# Fitting a minibinder to a DUF559 domain-containing protein

A proline, its rigid ring flanked by valine and leucine, marks one loop of the binding site on this DUF559 domain-containing protein from Methylosinus. Nearby helices add tyrosines and charged side chains. Nothing here comes from a binding experiment: every structure and outcome is a prediction.

The target sequence, which may be one domain of the protein: MRSNDKLRRFRLETARRLRANATSAEQRLWQNLDRVPLLRTHFRRQAPIGPYVVDFACLSRKLLIEIDGPSHTEEGAQERDLARTRWLENEGYRILRFWNHEVFENIDGVLDTIYAALYGSLGVEPKAASADRKD

The starting design, a helical minibinder of 94 residues: EEDEEEDEEEDEEEEEKMLRRDLKKMVKRMKRAAKKLKKRIKTSSDPERLRRYLKRAERIIAKFGDPEITSEEVDKAESKIALFLYLLERALRQ

Folding the sequences together gives this model.
Amino acid sequence: MRSNDKLRRFRLETARRLRANATSAEQRLWQNLDRVPLLRTHFRRQAPIGPYVVDFACLSRKLLIEIDGPSHTEEGAQERDLARTRWLENEGYRILRFWNHEVFENIDGVLDTIYAALYGSLGVEPKAASADRKD
Amino acid sequence: EEDEEEDEEEDEEEEEKMLRRDLKKMVKRMKRAAKKLKKRIKTSSDPERLRRYLKRAERIIAKFGDPEITSEEVDKAESKIALFLYLLERALRQ
């Protein structure tokens, strides 16, 4: 196989992998969201909210999650993202945005951020027993 | 107007019933995590850290597994249980 054919095949394979990773990032987060405990509520996928469809929504907590791929760096995308964000925030929602690579490379950090958004902060590791004791 | 108050009370009772059911599920989930933690302590290089997690888990299980927990305590339970359960299970994965 000639070197040009190997490079072309590698580039095609890389592009397919990147597109699959964008779809897989949504699936990866969905498969891990149950690690964030919720009472009486749940996340929905592809949730219609007004004129928009968001990747994940916890409606009762007014928390939205979007996973952004490379196309979100295009010109014009910033204006559309800003208008979308303003509309959703005017309706009382909070929006968390994550890059695809964050979901693949740092799922624990993504979940920590989602958890903190729902509950106000990350929990603190237990200290010595006297610190945990109710006096 | 009384009918509206009765409907609101019935909705609140159903909502509380579902919250109590969900709390039972989270307590059960925490009991499973605590059982795994007891095993991990035996082989851990830092067993005191894990014992601190276990002690807090046992206090939460005792408080929120109590069927006589008040409705006010149930309303406050969500963040306490969810907050610590997340940390506990995260510690088991590390």

Every edit is to the binder. Each trial modifies the current lead, the best design so far, and is compared with it.

## Trial 1

What happens with R29→L in helix 1, R52→K and Y53→M in helix 2, and L87→P in helix 3?

Predicted affinity decreases, and the edits are dropped. In the starting design, R29 hydrogen-bonds to the backbone of target D34, while R52, Y53 and L87 lie along the target's G123 to K127 stretch. The variant cannot be placed reliably. Leucine cannot make arginine's side-chain bond, and proline may disrupt helix 3, but no edit can be singled out.

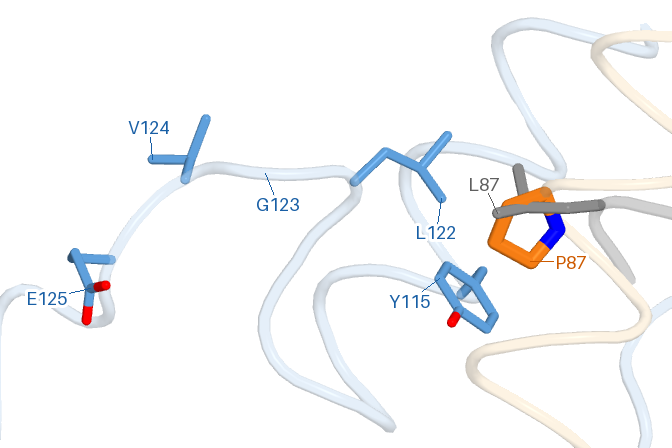
L87→P near target Y115 and L122 to E125, with the old side chain gray, the new one orange and target residues blue. Each close-up shows one of several predicted models, with close polar atoms joined by dashes; a bond that most other predictions lack is treated as absent in the text.

## Trial 2

How do Y86→F and L87→S, neighbours in helix 3, affect the design?

They decrease predicted affinity and are set aside. Y86 nestles among target V36, P37, L111 and Y115 and hydrogen-bonds to D112, while L87 meets G123 and V124. No dependable binding mode emerges for the variant. Losing the tyrosine hydroxyl, the leucine's nonpolar bulk or both could be responsible.

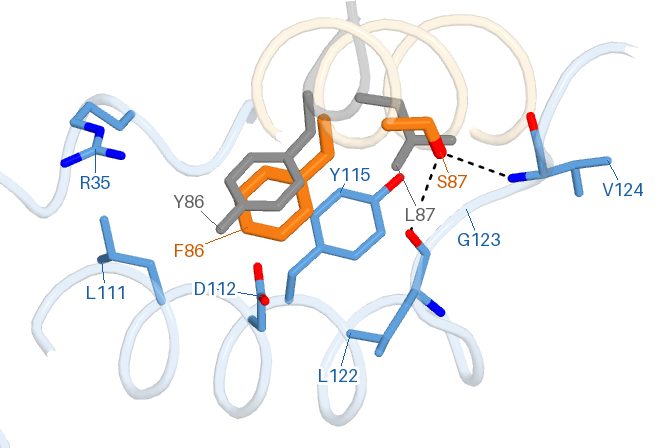
Y86→F and L87→S near target L111, D112, Y115 and V124.

## Trial 3

What does E78→L do in helix 3?

Predicted affinity hardly moves, so E78 stays. Leucine keeps the contact with target L39 but gives up the salt bridge to R61, and the binder's L19, A82 and L87 each lose a packing contact. The bridge appears dispensable here, at least with a nonpolar replacement.

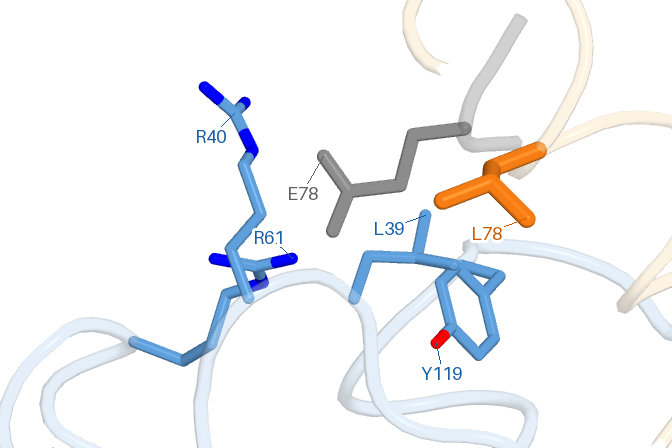
E78→L near target L39, R40, R61 and Y119.

## Trial 4

How does the design respond to S79→T, also in helix 3?

There is little change in predicted affinity, and the edit is not kept. Serine has no stable partner, and threonine's extra methyl only grazes target L39 and Y119. Elsewhere, binder L83 gains contact with Y119, while L19 and M26 lose some packing and E78 loses its salt bridge.

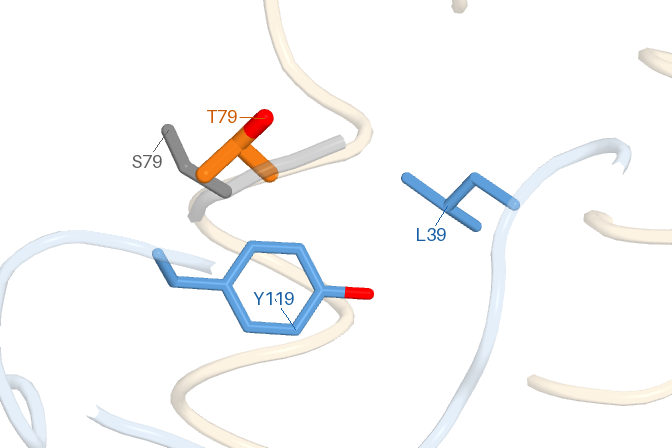
S79→T beside target L39 and Y119.

## Trial 5

What follows from S79→R at the same position?

Predicted affinity increases, and this design becomes the current lead. Where serine makes no lasting contact, the long arginine reaches the backbone of target Y119 and forms a hydrogen bond. That is the visible gain, though it need not be the cause of the improvement.

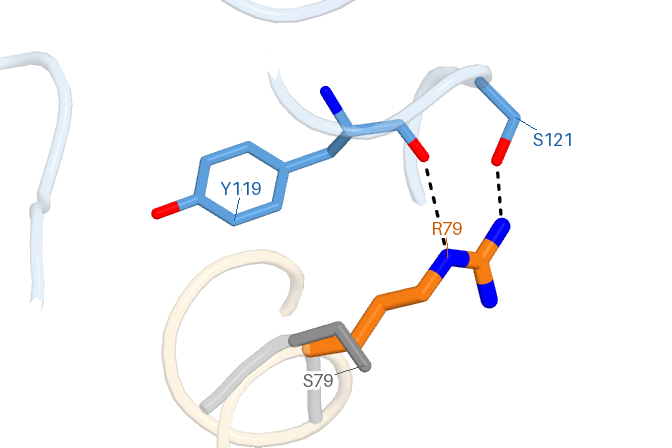
S79→R near target Y119 and S121.

## Trial 6

What is the joint effect of M18→Q in helix 1 and D75→E, A82→V and L87→Y in helix 3?

Predicted affinity stays about level, and none is adopted. Glutamine loses methionine's packing against target R40, while glutamate preserves aspartate's salt bridge to it. Valine adds target P37 and Y115 to alanine's contact with Y119, and tyrosine trades V124 for E125 and P126. Binder M26 slips off P37 and L38, so gains and losses may cancel.

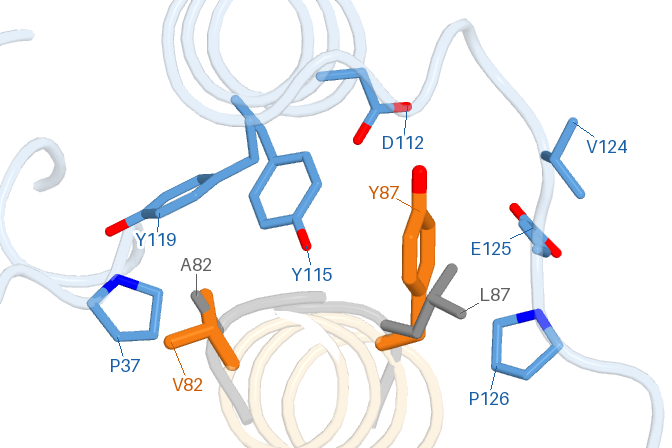
L87→Y and A82→V near target P37, Y115, Y119 and V124 to P126.

## Trial 7

What comes of R79→K?

The edit leaves predicted affinity essentially unchanged, and R79 remains. Lysine retains the positive charge but loses the bond to the backbone of target Y119 and finds no other steady partner. That hydrogen bond alone therefore seems insufficient to explain arginine's advantage over serine.

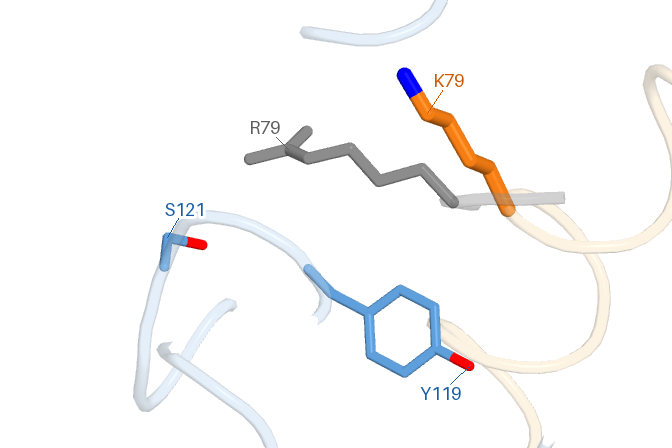
R79→K near target Y119 and S121.

## Trial 8

How does the binder fare with L19→I in helix 1 and E78→H, L85→P and Y86→R in helix 3?

Predicted affinity decreases sharply, and the set is discarded. In the current lead, L19 rests on target L39 and R40, E78 pairs with R61, L85 covers P37, and Y86 lies between the P37 loop and the D112 helix. The variant yields no trustworthy complex. A proline within the helix and a charge in Y86's largely nonpolar niche are both plausible causes.

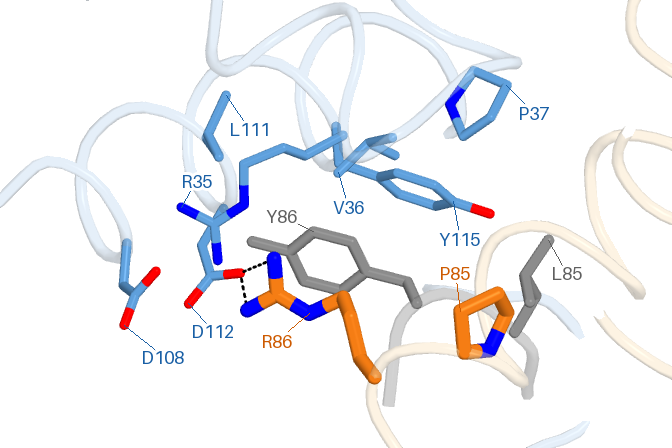
Y86→R and L85→P near target R35 to P37, L111, D112 and Y115.

## Trial 9

What does M26→I do in helix 1?

It brings a large increase in predicted affinity and is carried forward. Methionine touches target P37, L38 and L39, whereas isoleucine touches only P37 and L39. Meanwhile, binder E78 gains packing and a hydrogen bond with target Y119. The shorter, less flexible side chain may fit this nonpolar loop more snugly, letting helix 3 settle as well.

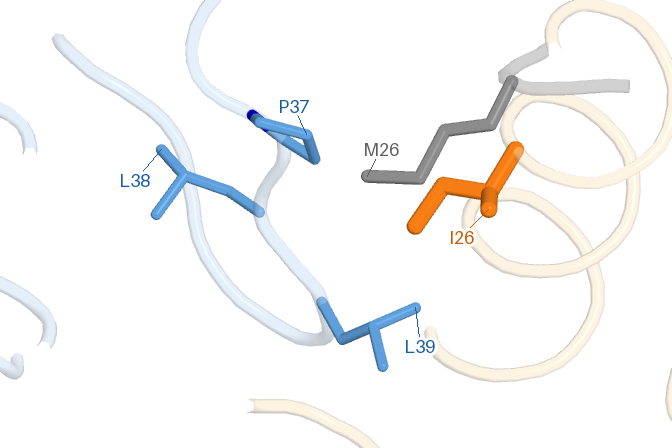
M26→I against target P37, L38 and L39.

## Trial 10

What is the effect of A82→G in helix 3?

Predicted affinity decreases, so alanine stays. Its methyl sits against target P37 and Y119, while glycine only brushes P37 and Y115. Binder R79 gains a backbone hydrogen bond to Y115, but E78 loses hold of Y119 and L85 of P37. Removing the methyl probably leaves a gap, and glycine also tends to destabilize helices.

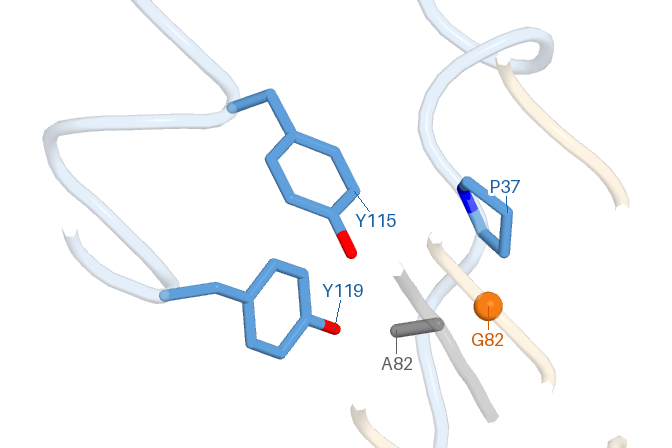
A82→G among target P37, Y115 and Y119.

## Trial 11

How does L83→D, the next position along, turn out?

The result is a decrease in predicted affinity, and leucine is retained. Both residues bond to target Y115 through their backbone. Aspartate replaces leucine's packing on that ring with another hydrogen bond and a contact with G123, and binder A82 now touches Y115. The cost of partly burying a charge likely outweighs these additions.

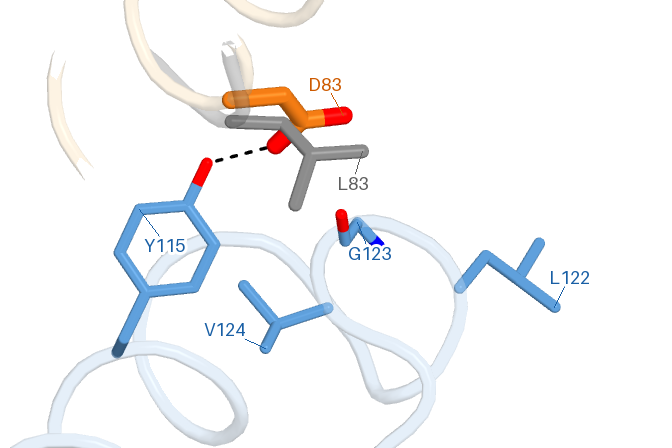
L83→D near target Y115 and L122 to V124.

## Trial 12

What happens with R93→E, near the end of helix 3?

Predicted affinity is much the same, and the edit is left out. R93 lies against target R35 despite their like charges. Glutamate turns this into a salt bridge, and the binder shifts position. Water may screen charges at this edge of the interface enough that their sign matters little.

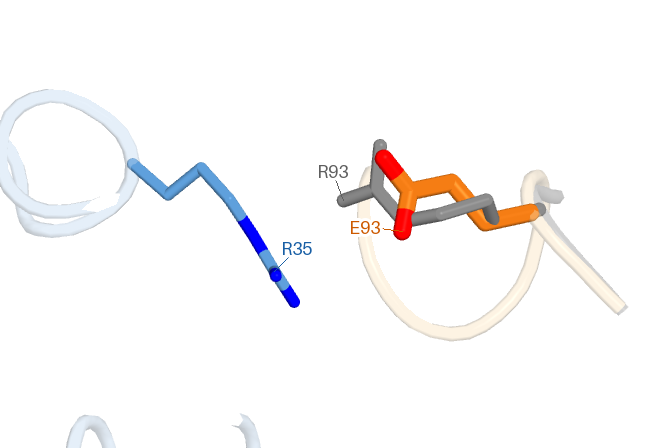
R93→E beside target R35, with the old binder laid onto the new pose.

## Trial 13

How does L23→F in helix 1 change things?

Predicted affinity decreases steeply, and L23 stays. Leucine only skims target L39, while phenylalanine packs against it, so the contacts do not explain the loss. The larger ring might crowd the interface or the binder's own helices.

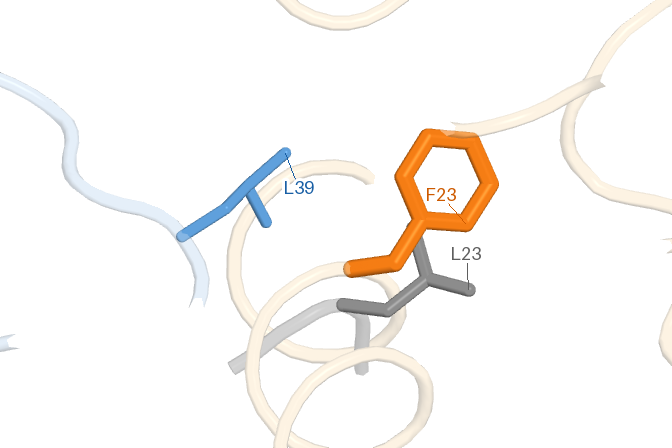
L23→F beside target L39.

## Trial 14

What do D75→I, A82→V, L85→M and L92→M do together in helix 3?

They decrease predicted affinity and are not carried forward. Isoleucine replaces the salt bridge to target R40 with packing. Valine adds contact with Y115, M85 keeps leucine's place on P37, and position 92 remains without a partner. The binder moves, and its E78 leaves Y119 and gains a bridge to R40. The lost D75 charge or the shift may matter, but neither is isolated.

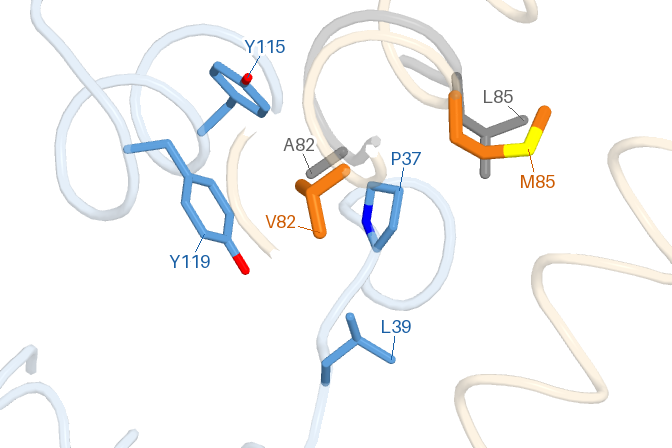
A82→V and L85→M near target P37, L39, Y115 and Y119, with the old binder laid onto the new pose.

## Trial 15

What results from E78→K and A91→E in helix 3?

A large decrease in predicted affinity follows, and both are dropped. In the current lead, E78 contacts target L39 and Y119 and pairs with R61, while A91 has no regular partner. The variant's placement is too uncertain to interpret. Since leucine is tolerated at 78 in trial 3, repulsion between lysine and R61 seems likelier than mere loss of the bridge, though A91→E may contribute.

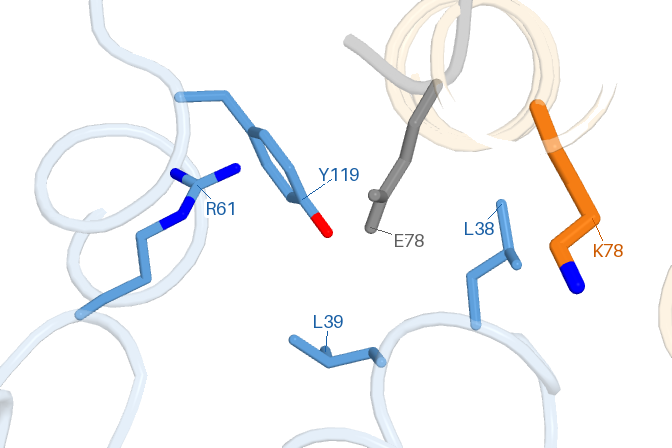
E78→K near target L38, L39, R61 and Y119.

## Trial 16

How do E15→R in helix 1 and A82→T in helix 3 play out?

Predicted affinity increases, and both enter the current lead. E15 has only a glancing contact with target R40, and arginine brings a like charge near it, which is no obvious benefit. Threonine keeps alanine's packing on P37 and Y119 and hydrogen-bonds to Y115, as the backbone of binder R79 now does too. A small hydroxyl-bearing residue could suit this spot, but the credit cannot be divided.

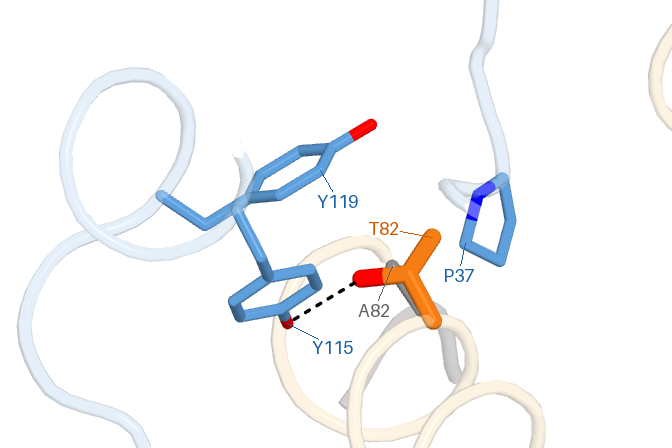
A82→T among target P37, Y115 and Y119.

## Trial 17

What is the outcome of E9→D in helix 1 with A77→N, F84→A and R90→K in helix 3?

Together they increase predicted affinity, and all are kept. Positions 9, 77 and 84 make no steady target contact before or after. Lysine preserves arginine's salt bridge to target D112 but no longer touches D108. The binder shifts, its R29 losing a bond to the backbone of target R35 and its L87 leaving E125. These contacts offer no explanation for the gain.

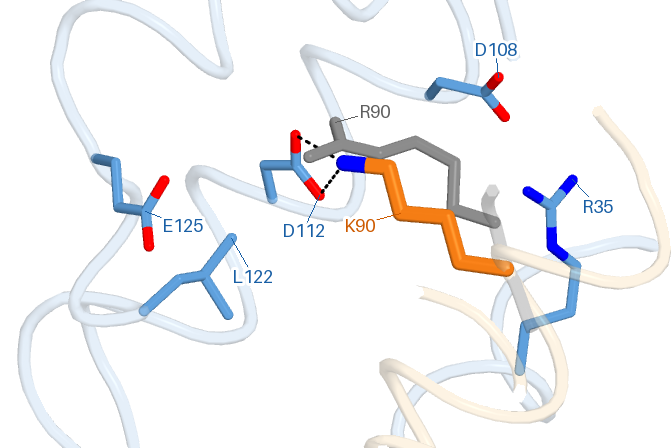
R90→K near target R35, D108, D112, L122 and E125.

## Trial 18

What happens when R15→E and T82→A restore the starting residues?

Predicted affinity barely changes, so the current lead stands. Position 15 loses a backbone hydrogen bond to target R40, along with the like-charge pairing. Alanine keeps P37 and Y119 but gives up threonine's packing and bond with Y115. The benefit seen in trial 16 may be modest or depend on the surrounding sequence.

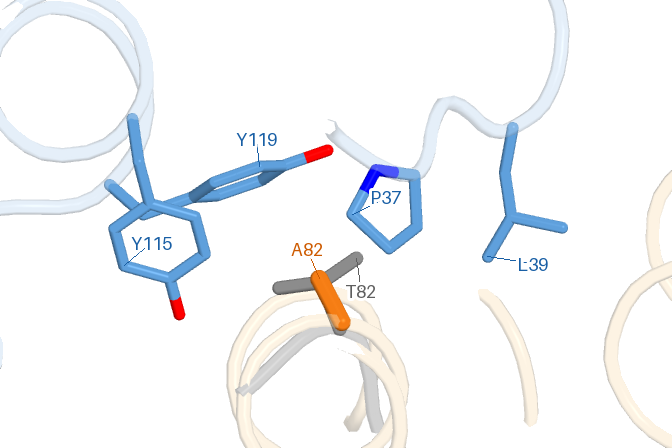
T82→A near target P37, L39, Y115 and Y119.

## Trial 19

How does the design take R79→P in helix 3?

Predicted affinity holds roughly steady, and arginine is kept. Proline retains the backbone bond to target Y115 but loses arginine's packing on Y119 and its bonds to the backbones of Y119 and S121. Binder E78 gains a hydrogen bond to Y119, perhaps compensating. As with lysine, arginine's particular contacts appear replaceable.

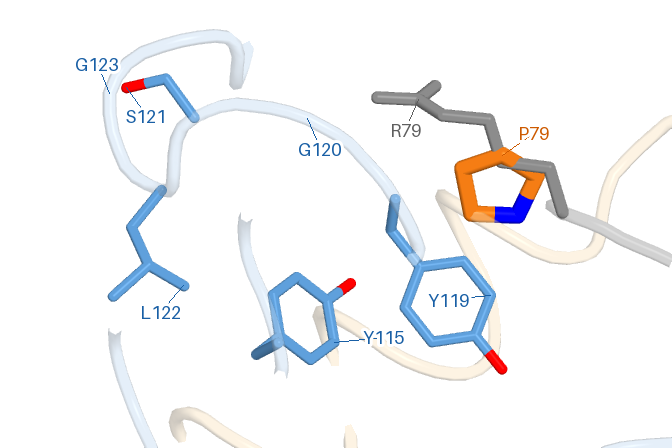
R79→P near target Y115 and Y119 to G123.

## What this target wants

The best design overall comes from trial 17. It carries E9→D, E15→R, M26→I, A77→N, S79→R, A82→T, F84→A and R90→K, and its predicted affinity is far higher than the starting design's.

The final sequence: EEDEEEDEDEDEEEREKMLRRDLKKIVKRMKRAAKKLKKRIKTSSDPERLRRYLKRAERIIAKFGDPEITSEEVDKNERKITLALYLLEKALRQ

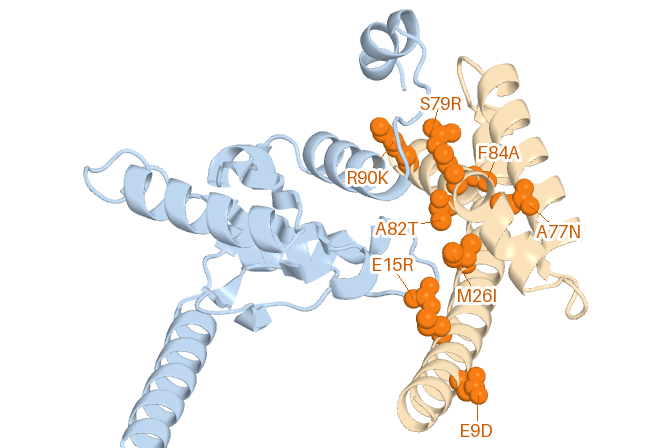
The whole final complex, with the target pale blue, the binder pale orange and side chains that differ from the start as orange spheres.

Helices 1 and 3 carry the confidently modelled interface. The predictions favor nonpolar side chains against the target's P37 to L39 loop, supplied by binder L19, I26 and L85, with isoleucine giving the largest gain from a single edit. Against target Y115 and Y119, they favor a small residue such as alanine or threonine at binder position 82 and leucine at 83. Binder Y86 combines broad packing with hydrogen bonds to target D112 and seems worth preserving, although it is never edited alone.

Around this core, binder D22 and R29 bond to the target's backbone, and D75, E78 and K90 pair with target R40, R61 and D112. Arginine improves on serine at binder position 79, but lysine and proline do about as well, and either charge serves at 93.

The predictions argue against glycine at 82, aspartate at 83 and phenylalanine at 23. Less certainly, since these come with other edits, they discourage a positive charge at 78, replacing Y86, and proline at 85 or 87.